# A nanobody interface with a DUF2853 domain-containing protein

An arginine projecting from a helix marked the binding site on the target, a DUF2853 domain-containing protein. The starting nanobody met it with a CDR1 glutamate, while CDR3 ran alongside the target's N-terminus. All structures and binding effects described here were computed, and none was measured.

Target sequence: MTDYLADVKKYDAAADEAVVGKIVKHLGIALRNRDSSLVSASDPEELARVKASWCGKKLGVTDDSADKAIATVAKAMAADRSKSRVTFYYLVAKELGKLQSL

Starting nanobody: EVQLVESGGRLVRTGGSLRLSCAASGDVSSIDEMGWFRQAPGKEREVVAEIDVGDGSTWHADFVKGRFTISRDNAKNTVYLQMNSLKPEDTAVYYCAAVIFFSPTTIEWHWGQGTQVTVSS

Structure prediction before any mutation:
């Protein structure tokens, strides 16, 4: 049993289940499974995927505000050694003010 | 409960083709997503392909794109992995996985026992 909402709520207690569920569905098995559900903040290819696919394609943000949001979230989650990709994507969308567009 | 049984794994030569099958039984109407994973000796399990049961959309890992194709027979609750142009590095145990959503954000994983694929030079 994997509970993505509970993990997101560690960082945003007010997280809405429907919004988190859309992120869960967007990521699919490929990005949600154990081996792919973790985000390495030190991996440039992973961060580039977040910027291009999530911020750019899904959220419509292609400028350096995407880079700043990603860096801010990576810092906020620094103590979490097994960062959930669902939570990371949620917090980036929140930082960009795009949760409502989901 | 959901049970997944993989079949079709065998020894094949480099350049050969193989089709894997994963038959789902039990509470199959609850399955939302299915996929194929593989694990080579000494390596971590990695996702190969996925299919959304509801809308049929698929995804394939870059290392198999153009060579492997996931598909599903809705009537038989069976997922296939067509593997073409096989290479020795495709040698692994291949696992079928199914995902059930209990809520939009709470899921359960189900795994098969695996089927061995060996690609010889």
């Amino acid at each position: 049993m994997t509970d993505y909402l509970a993990d997101v709520k560690k960082y945003d207690a007010a997280a809405d289940e429907a919004v988190v569920g859309k992120i869960v569905k967007h990521l699919g098995i490929a990005l949600r499974n154990r081996d792919s559900s973790l985000v390495s903040a030190s991996d440039p290819e992973e961060l580039a995927r977040v910027k291009a696919s999530w911020c750019g394609k899904k959220l419509g943000v292609t400028d350096d505000s995407a880079d700043k949001a990603i860096a801010t979230v990576a810092k906020a989650m620094a103590a979490d050694r097994s960062k959930s990709r669902v939570t990371f994507y949620y917090l980036v969308a929140k930082e960009l003010g795009k949760l409502q567009s989901l | 409960e959901v049970q997944l049984v993989e079949s079709g794994g065998r020894l094949v030569r480099t350049g050969g083709s193989l089709r894997l099958s994963c038959a789902a039984s039990g509470d199959v109407s609850s399955i939302d997503e299915m996929g194929w994973f593989r694990q080579a000796p000494g390596k971590e399990r990695e996702v190969v392909a996925e299919i959304d049961v509801g809308d049929g959309s698929t995804w394939h890992a870059d290392f198999v794109k153009g060579r492997f194709t996931i598909s599903r027979d809705n009537a038989k609750n069976t997922v296939y992995l067509q593997m073409n142009s096989l290479k020795p590095e495709d040698t692994a145990v291949y696992y079928c996985a199914a995902v059930i959503f209990f809520s939009p954000t709470t899921i359960e994983w189900h795994w098969g026992q695996g089927t061995q694929v060996t690609v010889s030079s």

Residues are numbered sequentially along each chain, without an antibody numbering scheme. Each trial was built on, and compared with, the best design up to that point, termed the reference.

## CDR3 and CDR1 contacts

The F102R variant was predicted to perform better than the starting design and became the reference. Arginine rested against target M1 as phenylalanine had, and binder E108 gained a contact with the same methionine. The benefit may therefore have come from a small adjustment of CDR3.

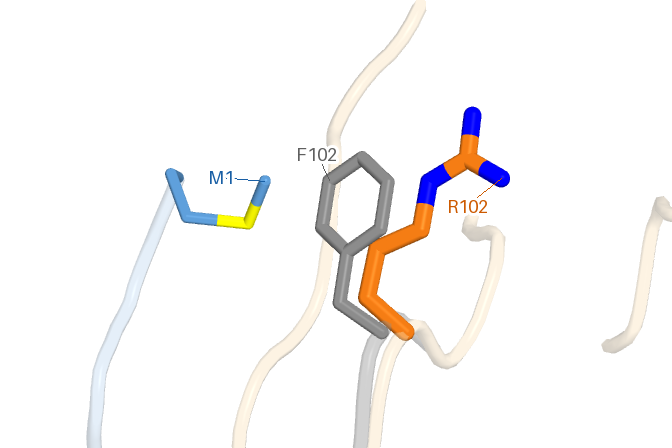
F102R beside target M1, with the old side chain in gray, the new one in orange and the target in blue. Dashes in these pictures mark polar contacts in a single prediction; the discussion ignores those that don't recur across predictions.

After I107K, the computed affinity was far lower. This CDR3 position kept its backbone hydrogen bond with target T2 and its packing against target Y4. Lysine added a hydrogen bond to the backbone of target G28, while binder F37 lost contact with target I29. The new bond probably could not repay the cost of placing a charge in nonpolar surroundings.

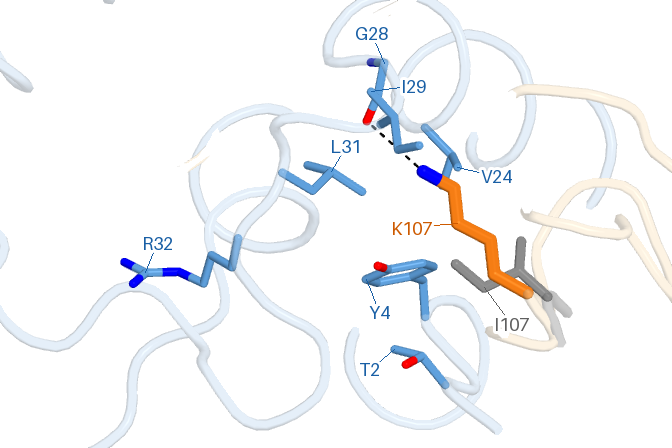
I107K among target T2, Y4, V24, G28 and I29.

The modelled outcome of E33Y was a large loss. The CDR1 glutamate had lain against target I29 and formed a salt bridge with target R32, and with tyrosine the nanobody could not be placed reliably. This suggested that the reference depended on that charge pair.

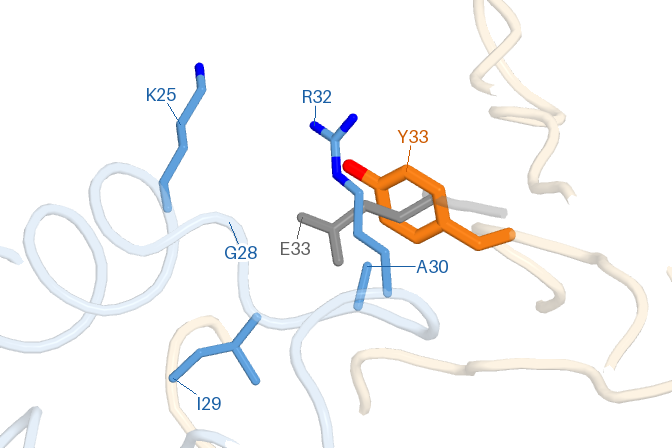
E33Y with target K25, G28, I29, A30 and R32.

The paired CDR3 mutations V99I/T106V boosted predicted binding and were carried forward. Binder position 99 exchanged target I29 for R32, while valine at 106 kept target M1 and also reached D3. Binder F37 likewise shifted from target I29 and N33 to R32, and binder V47 gained a contact with I29 as binder E33 lost its own. Repacking around the arginine was a plausible cause, although neither mutation could be credited alone.

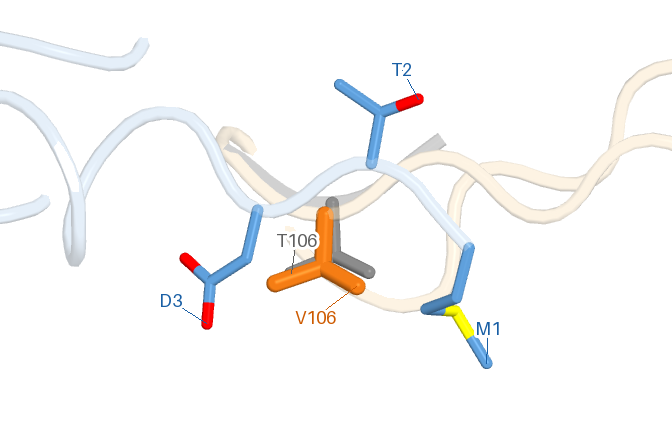
T106V beside target M1, T2 and D3.

## CDR2 and the base of CDR3

Owing to E50D, the modelled complex weakened. The CDR2 glutamate had by now come to touch both target I29 and R32, forming a salt bridge with the latter. Aspartate retained only I29, with which binder V47 lost contact. Shorter by one methylene group, it apparently could not bring the same charge within reach of the arginine.

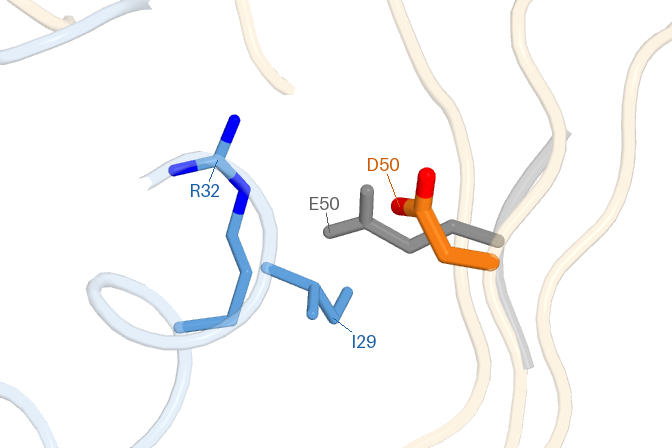
E50D with target I29 and R32.

The I100V variant was predicted to perform about on par with the reference and was not retained. Neither side chain at this CDR3 position made a lasting contact with the target, which probably made the extra methyl group dispensable. A hydrogen bond from binder W109 to target T2 disappeared without evident cost.

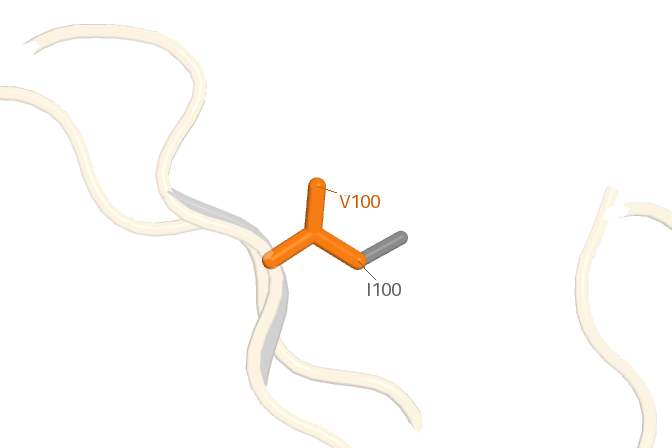
I100V, with no target residue near enough to be drawn.

## CDR3 along the target's N-terminus

After I107S, the expected affinity fell sharply. The backbone bond to target T2 survived, but serine did not reach target Y4, and binder R102 and W109 lost their links to target M1 and T2, respectively. A small polar side chain presumably left empty the space that isoleucine had filled.

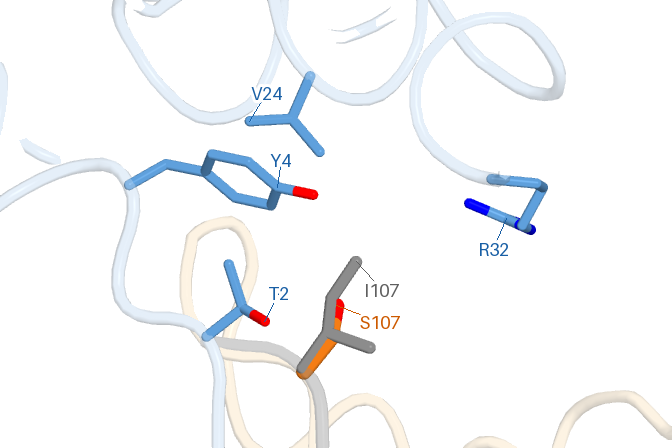
I107S among target T2, Y4, V24 and R32.

For W109D, the computed result was a large loss of engagement. Tryptophan had spanned two parts of the target, hydrogen bonding to T2 and lying against R32. Aspartate held neither, and binder V47 also parted from R32. Despite its complementary charge, a short acid seemed a poor substitute for a broad ring beside the arginine.

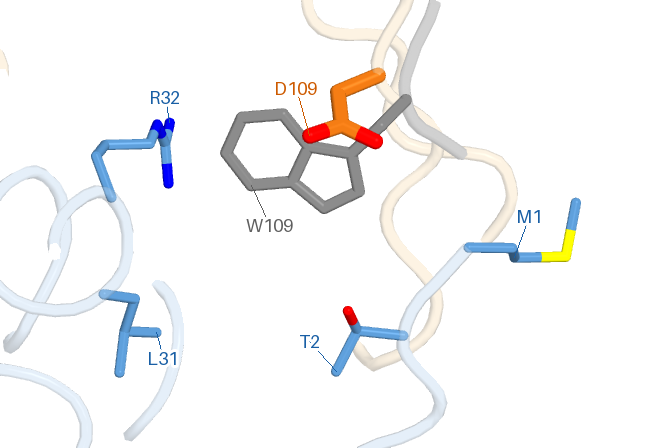
W109D with target M1, T2, L31 and R32.

T105W greatly reduced predicted binding. Threonine had nestled against target L5, E17 and V20 while its backbone bonded to that of target Y4. Tryptophan preserved all of these except the V20 contact, and was probably too bulky to settle as deeply between the helices.

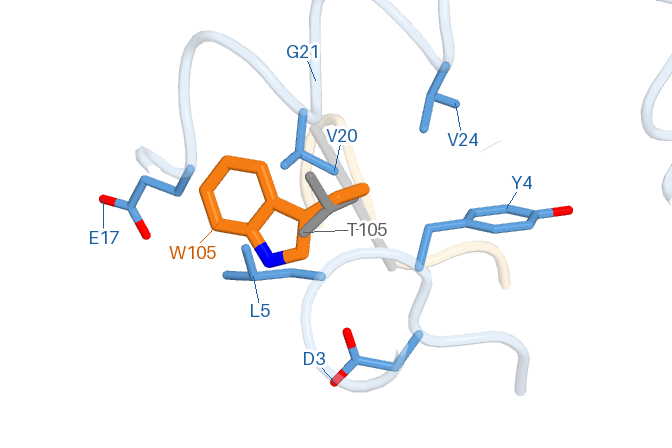
T105W among target Y4, L5, E17 and V20.

## The helical patch and the adjoining CDR3 segment

Owing to E33Y, tried again on the current reference, the modelled complex strengthened, and the mutation was kept. Tyrosine gave up the salt bridge and only grazed target R32, while binder R102 lost target M1, so the contacts did not explain the gain. The reference had, however, acquired V99I/T106V since the earlier attempt. With binder E50 now also pairing with R32, the glutamate at 33 may have become redundant.

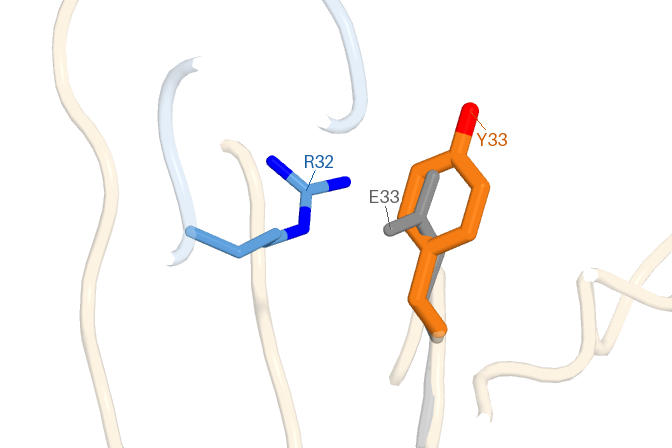
E33Y beside target R32.

The I107H variant was predicted to perform far worse than this new reference. Histidine maintained the contacts with target T2 and Y4, but hydrogen bonds from binder S103 to target E17 and from binder W109 to target T2 were lost. Its flat, polar ring may have unsettled the surrounding loop.

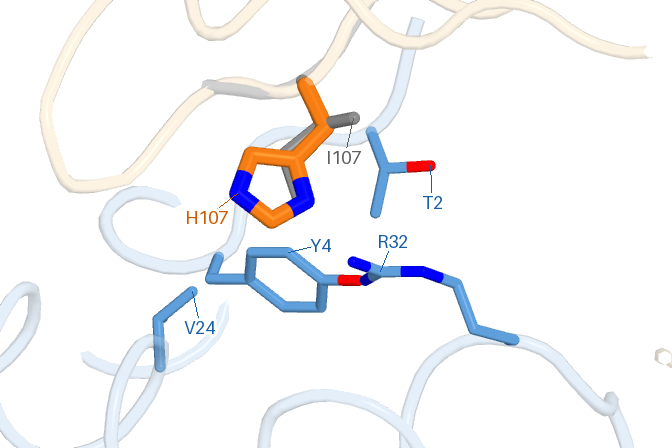
I107H among target T2, Y4, V24 and R32.

After W59V in CDR2, the computed affinity was lower. Valine still touched target I29, and binder R102 and P104 gained contacts with target M1 and E17, respectively. The smaller side chain likely covered I29 less completely than the indole ring had.

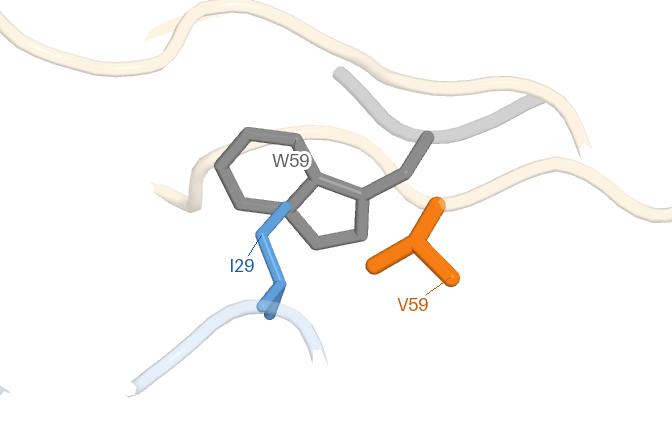
W59V beside target I29.

The predicted outcome of V106E/W109T was a loss. Glutamate at 106 replaced packing against target M1 and D3 with a negative charge close to the acidic D3. Threonine at 109 kept neither of the tryptophan's contacts with target T2 and R32. Both repulsion and lost packing could have contributed, and the trial did not separate them.

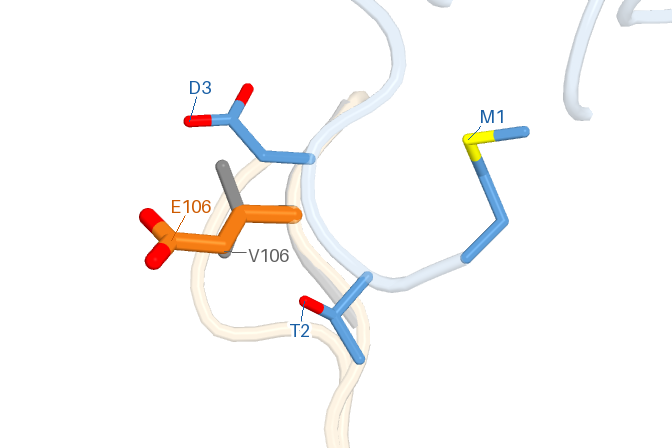
V106E beside target M1, T2 and D3.

Y33S/E50F sharply reduced modelled binding, and no dependable arrangement of the complex emerged. Binder Y33 had only brushed target R32, whereas binder E50 had supplied a salt bridge to it and contact with target I29. Leaving the arginine without an acid at either position was a plausible cause, though the effect of the serine was not isolated.

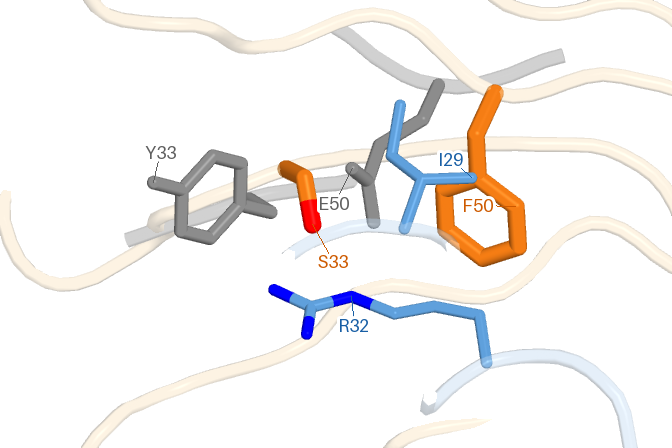
Y33S/E50F with target I29 and R32.

With I99L, the complex was expected to weaken greatly. Isoleucine had leaned on target R32, but its isomer left the nanobody's placement uncertain. Valine and isoleucine, both accommodated here, branch at the beta carbon, so this position may have required that shape as well as a nonpolar surface.

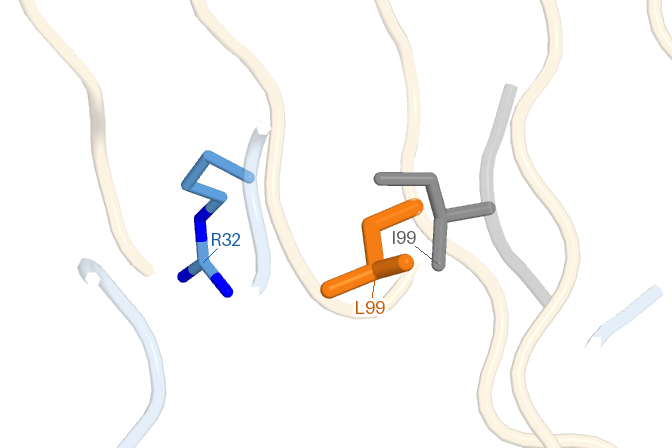
I99L beside target R32.

The T105R variant fared far worse than the reference in the prediction. Threonine's fit against target L5, E17 and V20 gave way to a complex that could not be modelled with confidence. Arginine might in principle have paired with E17 but, like tryptophan, was probably too large for the space.

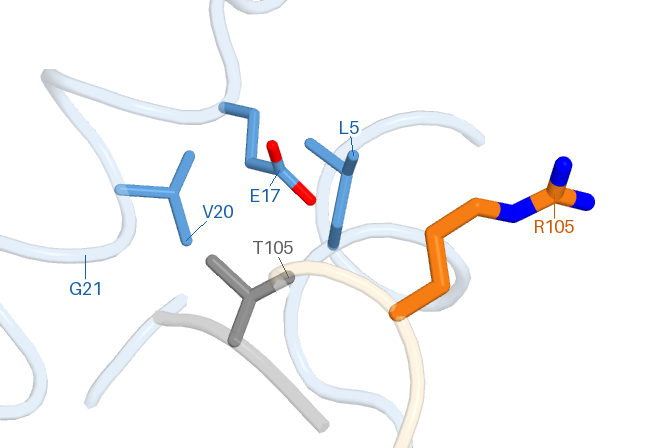
T105R laid onto the earlier design's pose, with target L5, E17, V20 and G21.

After I107L, the predicted affinity was about the same, and isoleucine stayed. Leucine preserved both the backbone bond with target T2 and the contact with target Y4. Set against lysine, serine and histidine, this suggested that position 107 needed aliphatic bulk but, unlike position 99, accepted either branching pattern.

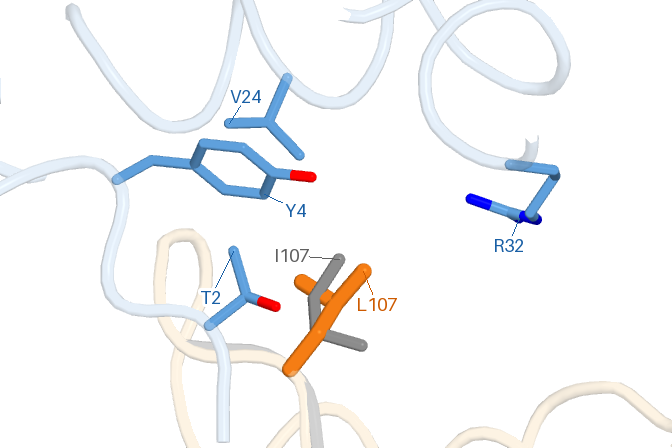
I107L among target T2, Y4, V24 and R32.

## The interface as a whole

The best design overall carried E33Y/V99I/F102R/T106V. It was predicted to bind far better than the starting nanobody, and its interface was modelled with confidence.

Final nanobody: EVQLVESGGRLVRTGGSLRLSCAASGDVSSIDYMGWFRQAPGKEREVVAEIDVGDGSTWHADFVKGRFTISRDNAKNTVYLQMNSLKPEDTAVYYCAAIIFRSPTVIEWHWGQGTQVTVSS

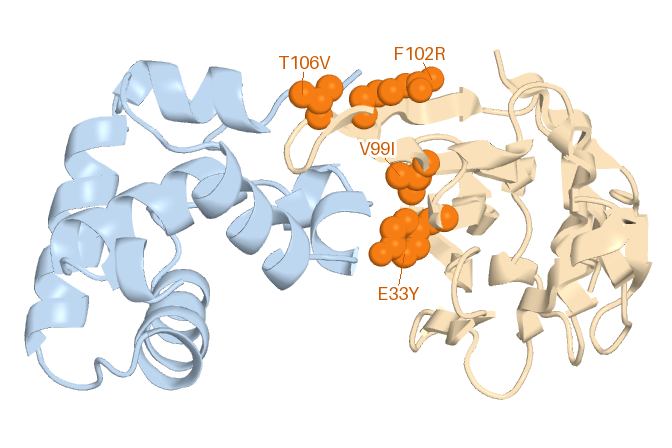
The final complex, with the target in pale blue, the binder in pale orange and the side chains that differ from the start as orange spheres.

The predictions favored a binder that held two regions of the target. At the helical patch, target R32 was surrounded by binder F37, V47, I99 and W109 and paired with E50, while binder W59 covered target I29. The preferred binder side chains were an acid of glutamate's length at 50, a beta-branched nonpolar residue at 99, and large aromatic rings at 59 and 109. Tyrosine at 33 was favored only after V99I/T106V was in place.

Along the target's N-terminus, binder positions 105 and 107 bonded to the backbone of target Y4 and T2. Here the predictions favored a compact threonine at 105 and isoleucine or leucine at 107, alongside arginine at 102 and, less certainly, valine at 106. They disfavored bulk at 105, polar or charged residues at 107, shorter side chains at 50, 59 and 109, leucine at 99, and possibly an acid facing target D3.